# Shaping a minibinder for aq_041

The target is the UPF0102 protein aq_041 from Aquificaceae, or possibly one domain of it. Its binding site spans helices, strands and loops, mixing hydrophobic and charged side chains. The binder is an 83-residue miniprotein that approaches it with helices and a short strand.

Target sequence: MKGREYEDLAARYLKSKGYQILGRNLRSPYGEIDILAEFEGRKVIVEVKGSETFFPAEKVTPHKLSKIIRTAYEVLGEEPFSIEVVVVYRGKVYHYKDLGLEL

Starting binder: SEAVRRAVEDFEREAAEIAEELSPEDAEALRRAVRVLVENVKEHQPSLRIVRVVIALILAMAKELVKGNEDDEVEVDMRPYLQ

Modelled complex:
Amino acid sequence: MKGREYEDLAARYLKSKGYQILGRNLRSPYGEIDILAEFEGRKVIVEVKGSETFFPAEKVTPHKLSKIIRTAYEVLGEEPFSIEVVVVYRGKVYHYKDLGLEL
Amino acid sequence: SEAVRRAVEDFEREAAEIAEELSPEDAEALRRAVRVLVENVKEHQPSLRIVRVVIALILAMAKELVKGNEDDEVEVDMRPYLQ
């Protein structure tokens, strides 16, 4: 129910899939990143949302995604990265990979 | 922009079709997501690329609800939605 609990569950899930968690709650003047991970040699920005519905519309708006990308540039500089989303709904994990935003 | 407007209009049509296959509760959740996206686009005028990604996320989530997956952990393949 709390955002920290959702992030803890997502981090545990990602570790179970072979991700290495490098940092959490990374901030910039433009926003923050929930999880920074590494998978198969590539940096991955993972946004985590717990919701009473599948549609975390307020979390994944175009405006918020733009801010996540800008924050990623501040944190990673010119290092390439991918963006993924983890939605936790009533204990189930929905992992969205391959967003077409390989930066 | 005009390209963004067309993408949103196409999204609205497709979302309405999917809603017909959903429970009343899930259909309302989808309609709310559509409204939030439309309002966000009007307010912030995001790029077409970013709008398309968010549309894809919403549609992919809606399709998972139609399928009714029973697994506790689901990997969602976004590629069909990001053409």

Every structure and change in binding described here is computed, not measured. Each round applies edits to the template, meaning the best design so far, and is compared with it. Edits always refer to the binder.

## Round 1

Is p.Ala33Leu likely to make the binder stickier toward the target? Yes, it is predicted to be stickier.

In the binder's second helix, Ala33 rests against target Phe55. Leucine keeps that contact and reaches target Ala57, plausibly covering more hydrophobic surface. Farther away, binder Met78 gains a backbone hydrogen bond with target Lys97. This design becomes the template.

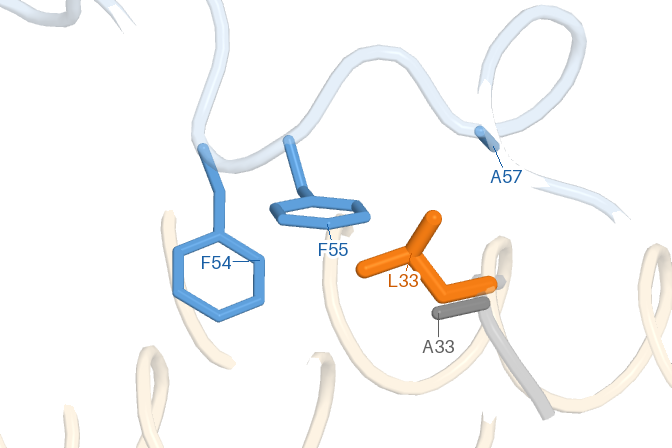
The p.Ala33Leu edit near target Phe54, Phe55 and Ala57, with the old side chain gray, the new one orange and target residues blue. Only one of the repeated predictions is pictured each time, with dashes for its possible hydrogen bonds; some don't hold up in repeat predictions, and the text doesn't count them.

## Round 2

Is p.Glu73Leu a gain-of-affinity substitution? No, it reduces predicted affinity.

On the binder's strand, Glu73 lies against target Tyr13 and forms a salt bridge with target Lys17. Leucine touches target Tyr13 and Val93 but cannot pair with a charge. Binder Glu75 picks up the lysine, so the lost bridge may not be the whole explanation: a greasy side chain may simply suit this polar spot poorly. The template stays.

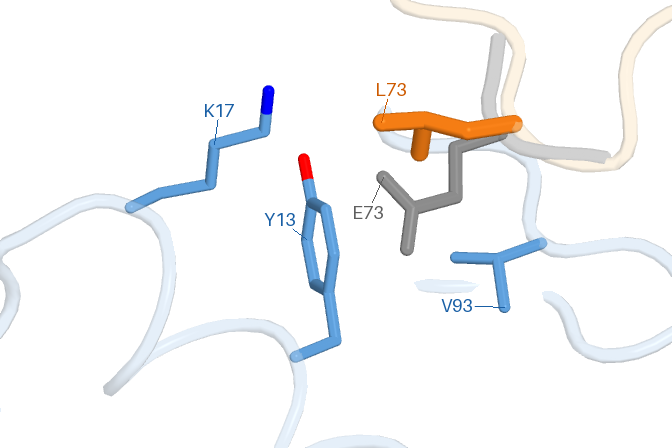
The p.Glu73Leu edit with target Tyr13, Lys17 and Val93.

## Round 3

Claim: the variant with p.Glu25Val, p.Val54Leu and p.Asp71Gln is a better binder than the template. Agree or disagree? Disagree; it is predicted to bind far worse.

Valine at binder position 25 gives up a salt bridge with target Arg90. Leu54, in the third helix, meets target Val60, Thr61 and Pro62 just as valine does, while loop position 71 still only grazes target Lys92. Binder Asn40 and His44 lose their hydrogen bonds to target His63. The larger leucine may shift the helices, but no edit is tested alone, and none is kept.

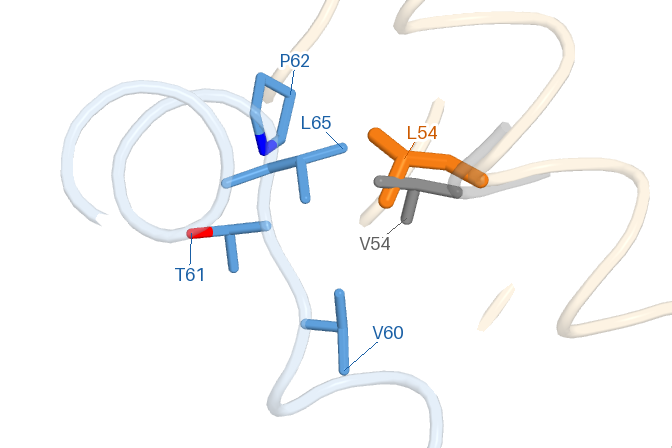
The p.Val54Leu edit with target Val60, Thr61, Pro62 and Leu65.

## Round 4

If we introduce p.Val51Tyr and p.Asn69Asp, should we expect the binder to improve? No, expect a decline.

Tyrosine, in the third helix, leans on target Pro62, which valine only brushes. Binder loop residue 69 keeps its backbone hydrogen bond to target Lys92. However, binder Asn40 and His44 lose their hydrogen bonds to target His63, perhaps because the bulky ring disturbs the fit nearby. Both edits are dropped.

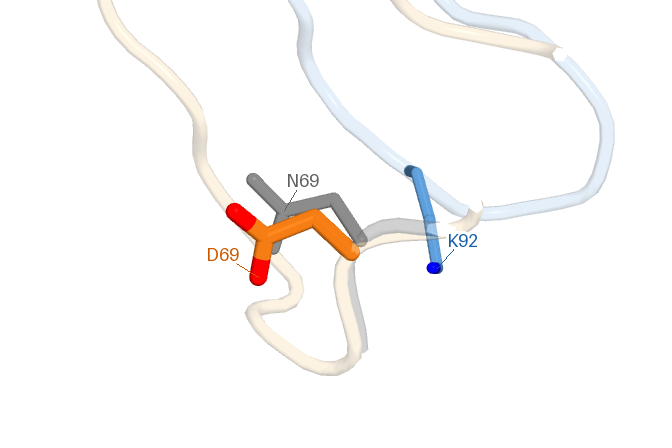
The p.Asn69Asp edit with target Lys92.

## Round 5

Is p.Arg79Asn likely to make the binder stickier? No, predicted binding is about the same.

Arg79, in the binder's last loop, forms a salt bridge with target Asp98, whereas the short, neutral asparagine makes no lasting contact. Salt bridges compete with water, and this one appears to add little. Its loss may also be offset as binder Asp77 moves clear of the like-charged target Asp98. The template is unchanged.

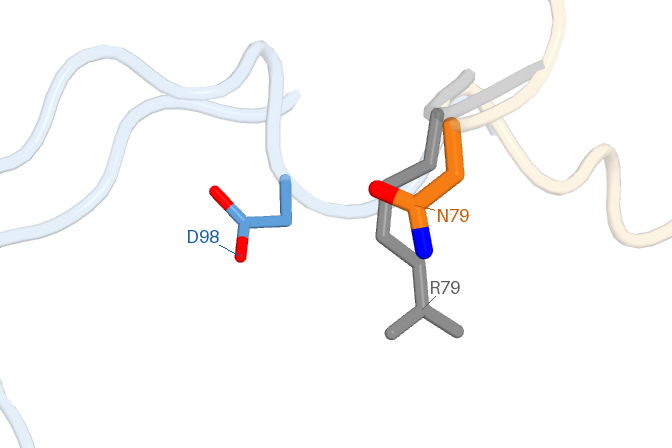
The p.Arg79Asn edit with target Asp98.

## Round 6

Do p.Arg49Lys, p.Leu57Trp and p.Met61Ile together give a gain of affinity? No, predicted affinity falls sharply.

All sit in the third helix. Lysine stays against target Leu101 but lacks arginine's hydrogen bond to the backbone of target Gly100. Tryptophan keeps target Tyr96 and trades Leu99 for Ala57, Val60 and Val85. Isoleucine keeps target Phe55 and Tyr96, exchanging Val87 for Ala57. A large ring and a stiffer, branched side chain may fit this hydrophobic patch badly despite the new contacts, though the causes cannot be separated. The edits are discarded.

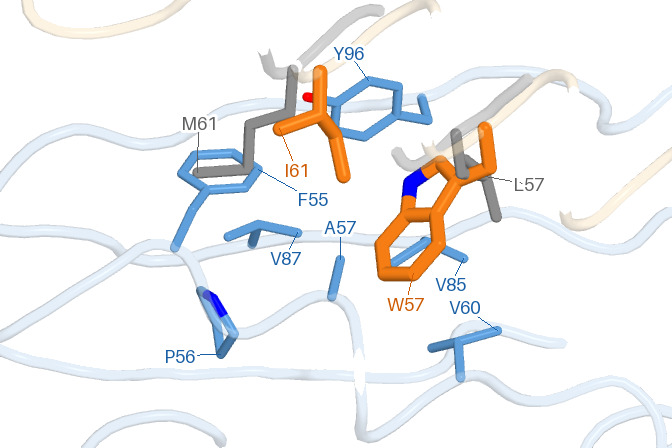
The p.Leu57Trp and p.Met61Ile edits among target Phe55, Ala57, Val60, Val85, Val87 and Tyr96.

## Round 7

Claim: the p.Val76Phe variant binds better than the template. Agree or disagree? Disagree; it is modelled to bind worse.

Binder Val76 pairs its backbone with target His95 and Lys97 and rests its side chain on target Tyr96. Phenylalanine preserves all this and adds target Tyr94, but binder Val54 slips off target Thr61, and binder Met78 loses its packing against target Lys97. Compact valine, a natural strand former, probably fits better here, and it stays.

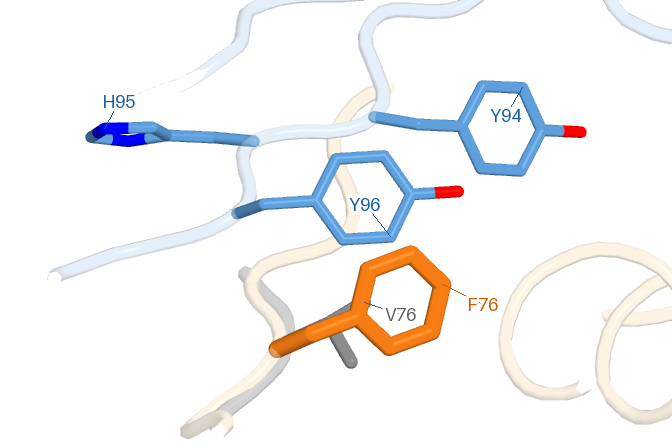
The p.Val76Phe edit with target Tyr94, His95 and Tyr96.

## Round 8

If we introduce p.Glu73Gln, should we expect an improvement? No, expect no meaningful change.

Glutamine remains against target Tyr13 without the salt bridge to target Lys17, which binder Glu75 again takes up. Leucine loses the same bridge and fares worse, suggesting that position 73 needs polarity more than charge. The template keeps glutamate.

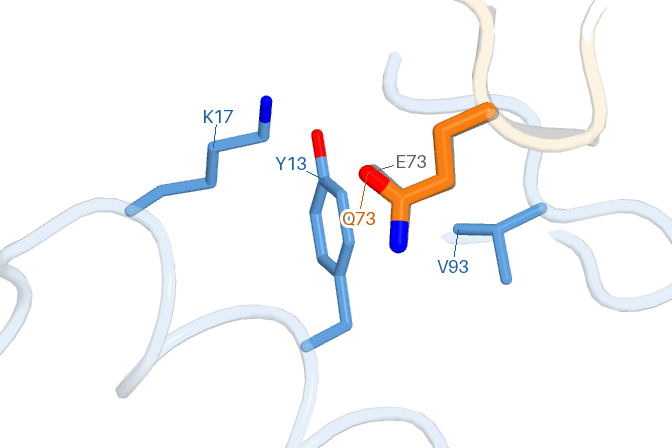
The p.Glu73Gln edit with target Tyr13, Lys17 and Val93.

## Round 9

Are p.Ile50Ser, p.Ala60Leu and p.Leu82Phe likely to make the binder stickier? No, it is predicted to be much less sticky.

Binder Ile50, in the third helix, nestles against target Pro62, Leu65, Ser66 and Ile69; small, polar serine reaches only Pro62. Binder position 60 skims target Tyr96 either way. Near the binder's end, Phe82 adds target Asp98 to the existing Leu99 contact. Lost hydrophobic packing at position 50 is the likeliest cause, though it is not isolated. Nothing carries forward.

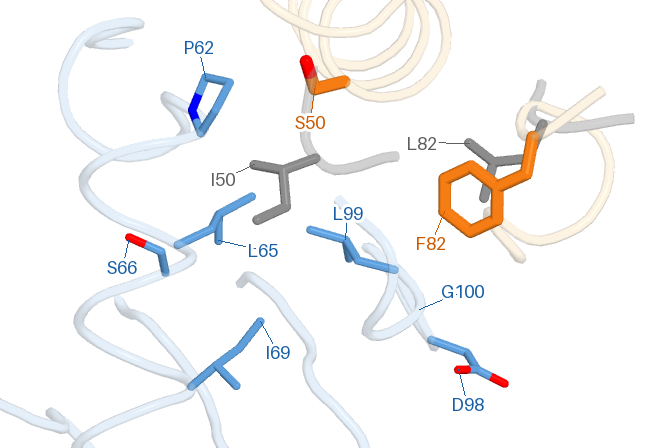
The p.Ile50Ser and p.Leu82Phe edits with target Pro62, Leu65, Ser66, Ile69, Asp98 and Leu99.

## Round 10

Is the pairing of p.His44Asn and p.Arg49Glu a gain-of-affinity change? No, computed affinity is essentially unchanged.

At the end of the second helix, asparagine reproduces histidine's hydrogen bond and contact with target His63. Glu49 still touches target Leu101 but loses the bond to the backbone of target Gly100. Even a charge reversal is tolerated in this pair, which makes position 49 an unlikely cause of the decline in round 6. The template stands.

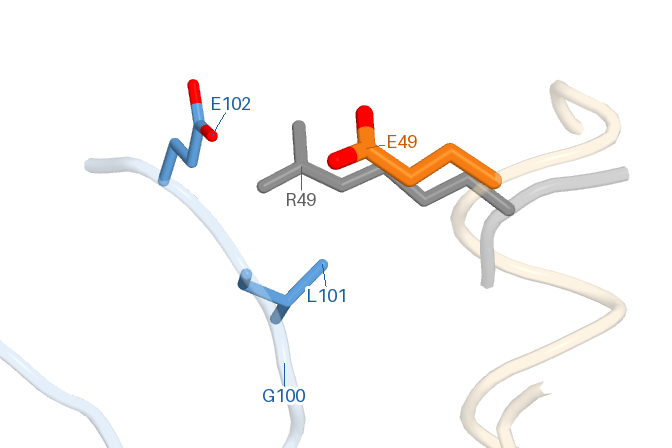
The p.Arg49Glu edit with target Gly100, Leu101 and Glu102.

## Round 11

Claim: the variant with p.Asn40Asp and p.Leu65Ala outperforms the template. Agree or disagree? Agree; it is predicted to bind better.

In the second helix, Asp40 retains asparagine's contacts with target Thr61 and Pro62 and its hydrogen bond to the backbone of target His63, and now also rests against that histidine. A negative charge often suits the exposed backbone amides near the start of a helix, as the target may offer here. In the third helix, shrinking binder Leu65 exchanges target Phe54 and Tyr89 for Phe55. Either edit could be responsible, and both enter the template.

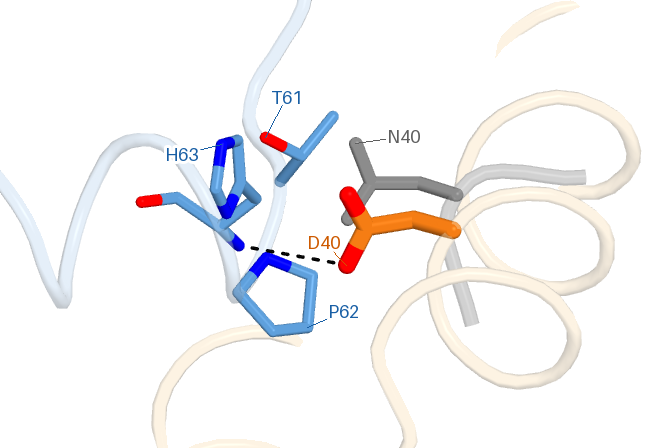
The p.Asn40Asp edit with target Thr61, Pro62 and His63.

## Round 12

If we introduce p.Asn69Asp alone, should we expect the binder to improve? No, expect about the same result.

This loop residue loses its backbone hydrogen bond to target Lys92 and now only skirts target Lys92 and Tyr94, so the bond seems dispensable. That points toward p.Val51Tyr as the trouble in round 4, although the template has since changed. Asparagine stays.

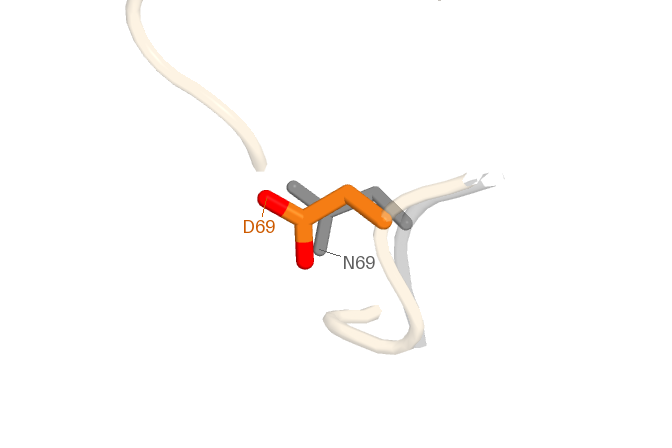
The p.Asn69Asp edit, with no target residue close enough to be drawn.

## Round 13

Are p.Ala29Ser, p.Ala60Met and p.Met61Phe likely to make the binder stickier? No, the model makes it far less sticky.

Binder position 29 keeps its contact with target Phe55, while Met60 loosens alanine's contact with target Tyr96. Phe61 keeps target Phe55 but leaves Tyr96 for Pro56, Val87, Tyr89 and Tyr94. Meanwhile, binder Val53 and Val54 lose target Leu65. The added bulk may lever the third helix out of place, but no single edit can be blamed. All are set aside.

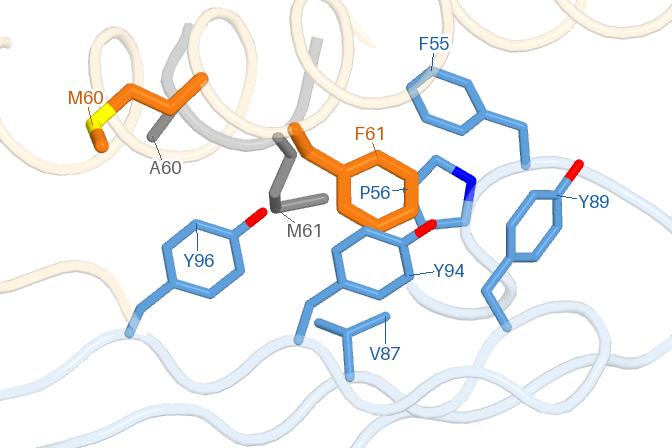
The p.Met61Phe and p.Ala60Met edits with target Phe55, Pro56, Val87, Tyr89, Tyr94 and Tyr96.

## Round 14

Do p.Leu33Ala, p.Leu37Phe and p.Ala62Phe amount to a gain of affinity? Yes, predicted affinity improves.

By now binder Leu33 only grazes target Pro56 and Val60, and the restored alanine sits against target Ala57 and Glu58. Phe37, a turn along the second helix, firms up a marginal contact with target Pro62. Phe62, in the third helix, reaches target Ala57, where alanine only brushes target Phe55. The rings may supply packing that makes the leucine from round 1 unnecessary, so the best size at position 33 seems to depend on its neighbors. The edits share the credit and join the template.

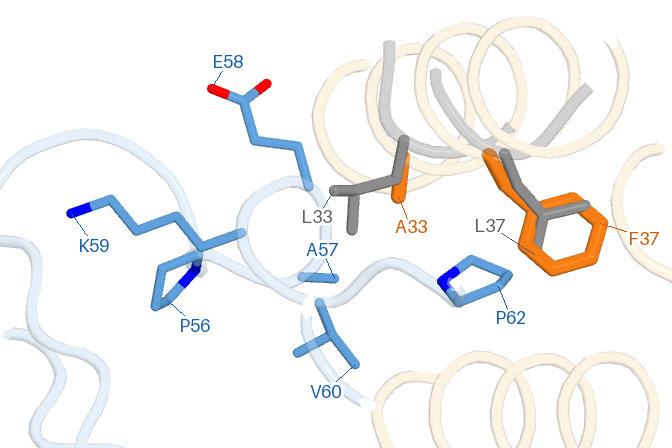
The p.Leu33Ala and p.Leu37Phe edits with target Pro56, Ala57, Glu58, Val60 and Pro62.

## Round 15

Claim: the p.Val53Thr variant is a better binder than the template. Agree or disagree? Disagree; the predictions are about equal.

Threonine has nearly valine's shape and touches the same target residues, Leu65, Leu99 and Leu101. Filling this space with the third helix appears to matter more than being strictly nonpolar. Valine is retained.

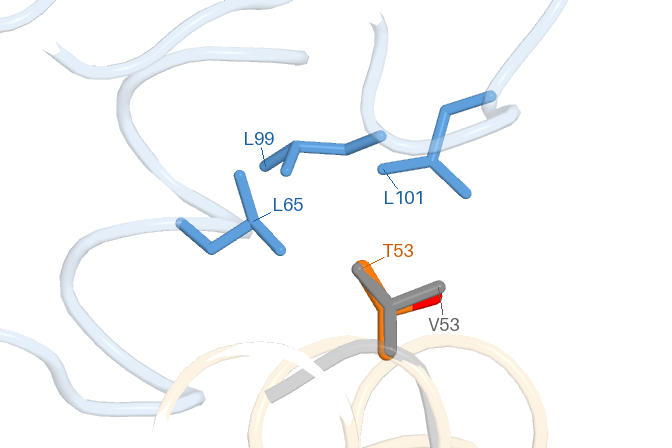
The p.Val53Thr edit with target Leu65, Leu99 and Leu101.

## Round 16

If we introduce p.Asp71Asn, should we expect an improvement? No, expect little difference.

Both side chains sit in a binder loop at the fringe of target Lys92, and no other contact changes. The negative charge seems to contribute little from there. The template stays as it is.

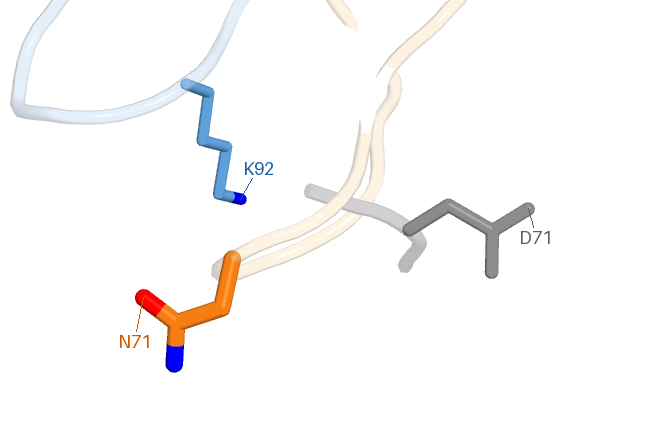
The p.Asp71Asn edit near target Lys92, with the old binder laid onto the new pose.

## Round 17

Is p.Phe37Met likely to make the binder stickier? No, predicted binding is likely unchanged.

Methionine covers target Pro62 as phenylalanine does. Aromatic rings often stack well on proline, but a long, flexible hydrophobic side chain apparently serves equally here. The template keeps Phe37.

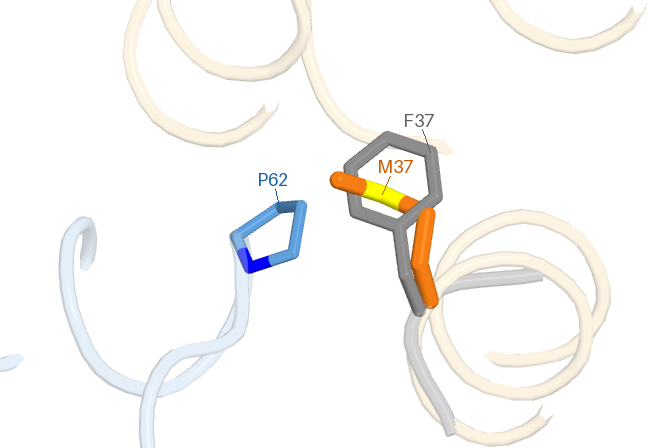
The p.Phe37Met edit with target Pro62.

## Round 18

Is the combination of p.Val36Ile, p.Asp40Arg and p.Val53Ala a gain-of-affinity change? No, it lowers computed affinity.

Binder position 36 stays against target Glu58. Arg40 keeps only target Thr61, giving up Pro62, His63 and the backbone hydrogen bond, which its side chain cannot accept. Ala53 retains target Leu101 but falls short of target Leu65 and Leu99. Either loss could explain the decline, and the edits are not kept.

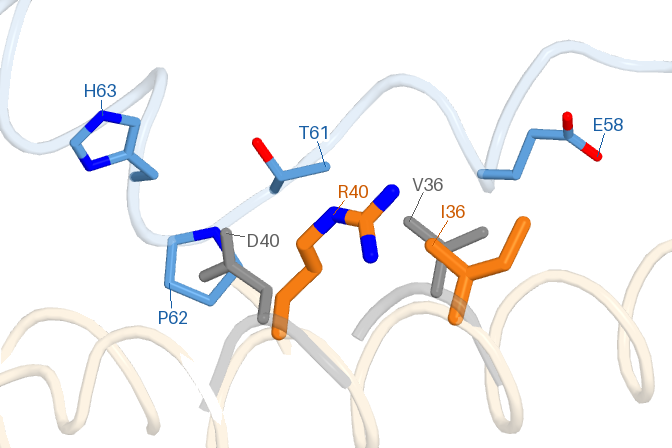
The p.Asp40Arg and p.Val36Ile edits with target Glu58, Thr61, Pro62 and His63.

## Round 19

Claim: the variant with p.Val54Trp and p.Met61Val binds better than the template. Agree or disagree? Disagree; it is predicted to bind far worse.

Tryptophan keeps target Val60, Thr61 and Pro62 and gains a hydrogen bond to the Val60 backbone. Yet both it and binder Ile50 lose target Leu65, which suggests crowding. Val61 still touches target Phe55 and Tyr96 but no longer reaches Ala57. The effects cannot be separated, and the template is unchanged.

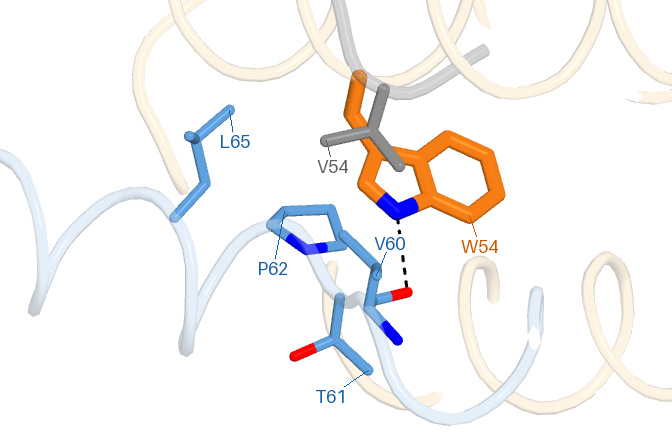
The p.Val54Trp edit with target Val60, Thr61, Pro62 and Leu65.

## What this target wants

The best design comes from round 14. It has a confidently modelled interface and is predicted to bind far better than the start. With position 33 back at alanine, its net edits are p.Leu37Phe, p.Asn40Asp, p.Ala62Phe and p.Leu65Ala.

Final binder: SEAVRRAVEDFEREAAEIAEELSPEDAEALRRAVRVFVEDVKEHQPSLRIVRVVIALILAMFKEAVKGNEDDEVEVDMRPYLQ

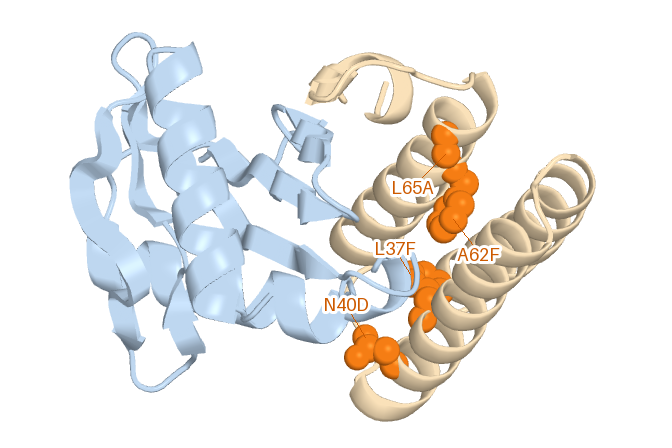
The final complex, with the target pale blue, the binder pale orange and side chains that differ from the start as orange spheres.

The predictions favor a closely fitted hydrophobic face on the binder's third helix: Ile50, valine or the similarly shaped threonine at 53, Val54, Leu57 and Met61. These cover target Phe55, Val60, Pro62, Leu65, Tyr96, Leu99 and Leu101. Every design that enlarges position 54, 57 or 60, replaces Met61 or shrinks Ile50 fares far worse, though always with other edits present.

Around that core, the favored designs place phenylalanine or methionine at binder position 37 over target Pro62, and a short hydrogen-bond acceptor, Asp40, at the backbone of target His63. Phe62 and Ala65 belong to improved combinations but are not tested alone.

The binder's strand pairs its backbone with target Val93, His95 and Lys97, and the predictions favor compact valine at 76 and a polar side chain at 73. Charge at binder positions 49, 69, 71 and 79 appears to matter little. The main things to avoid are hollowing out the hydrophobic face and crowding it, since extra contacts from an oversized side chain often accompany weaker predicted binding.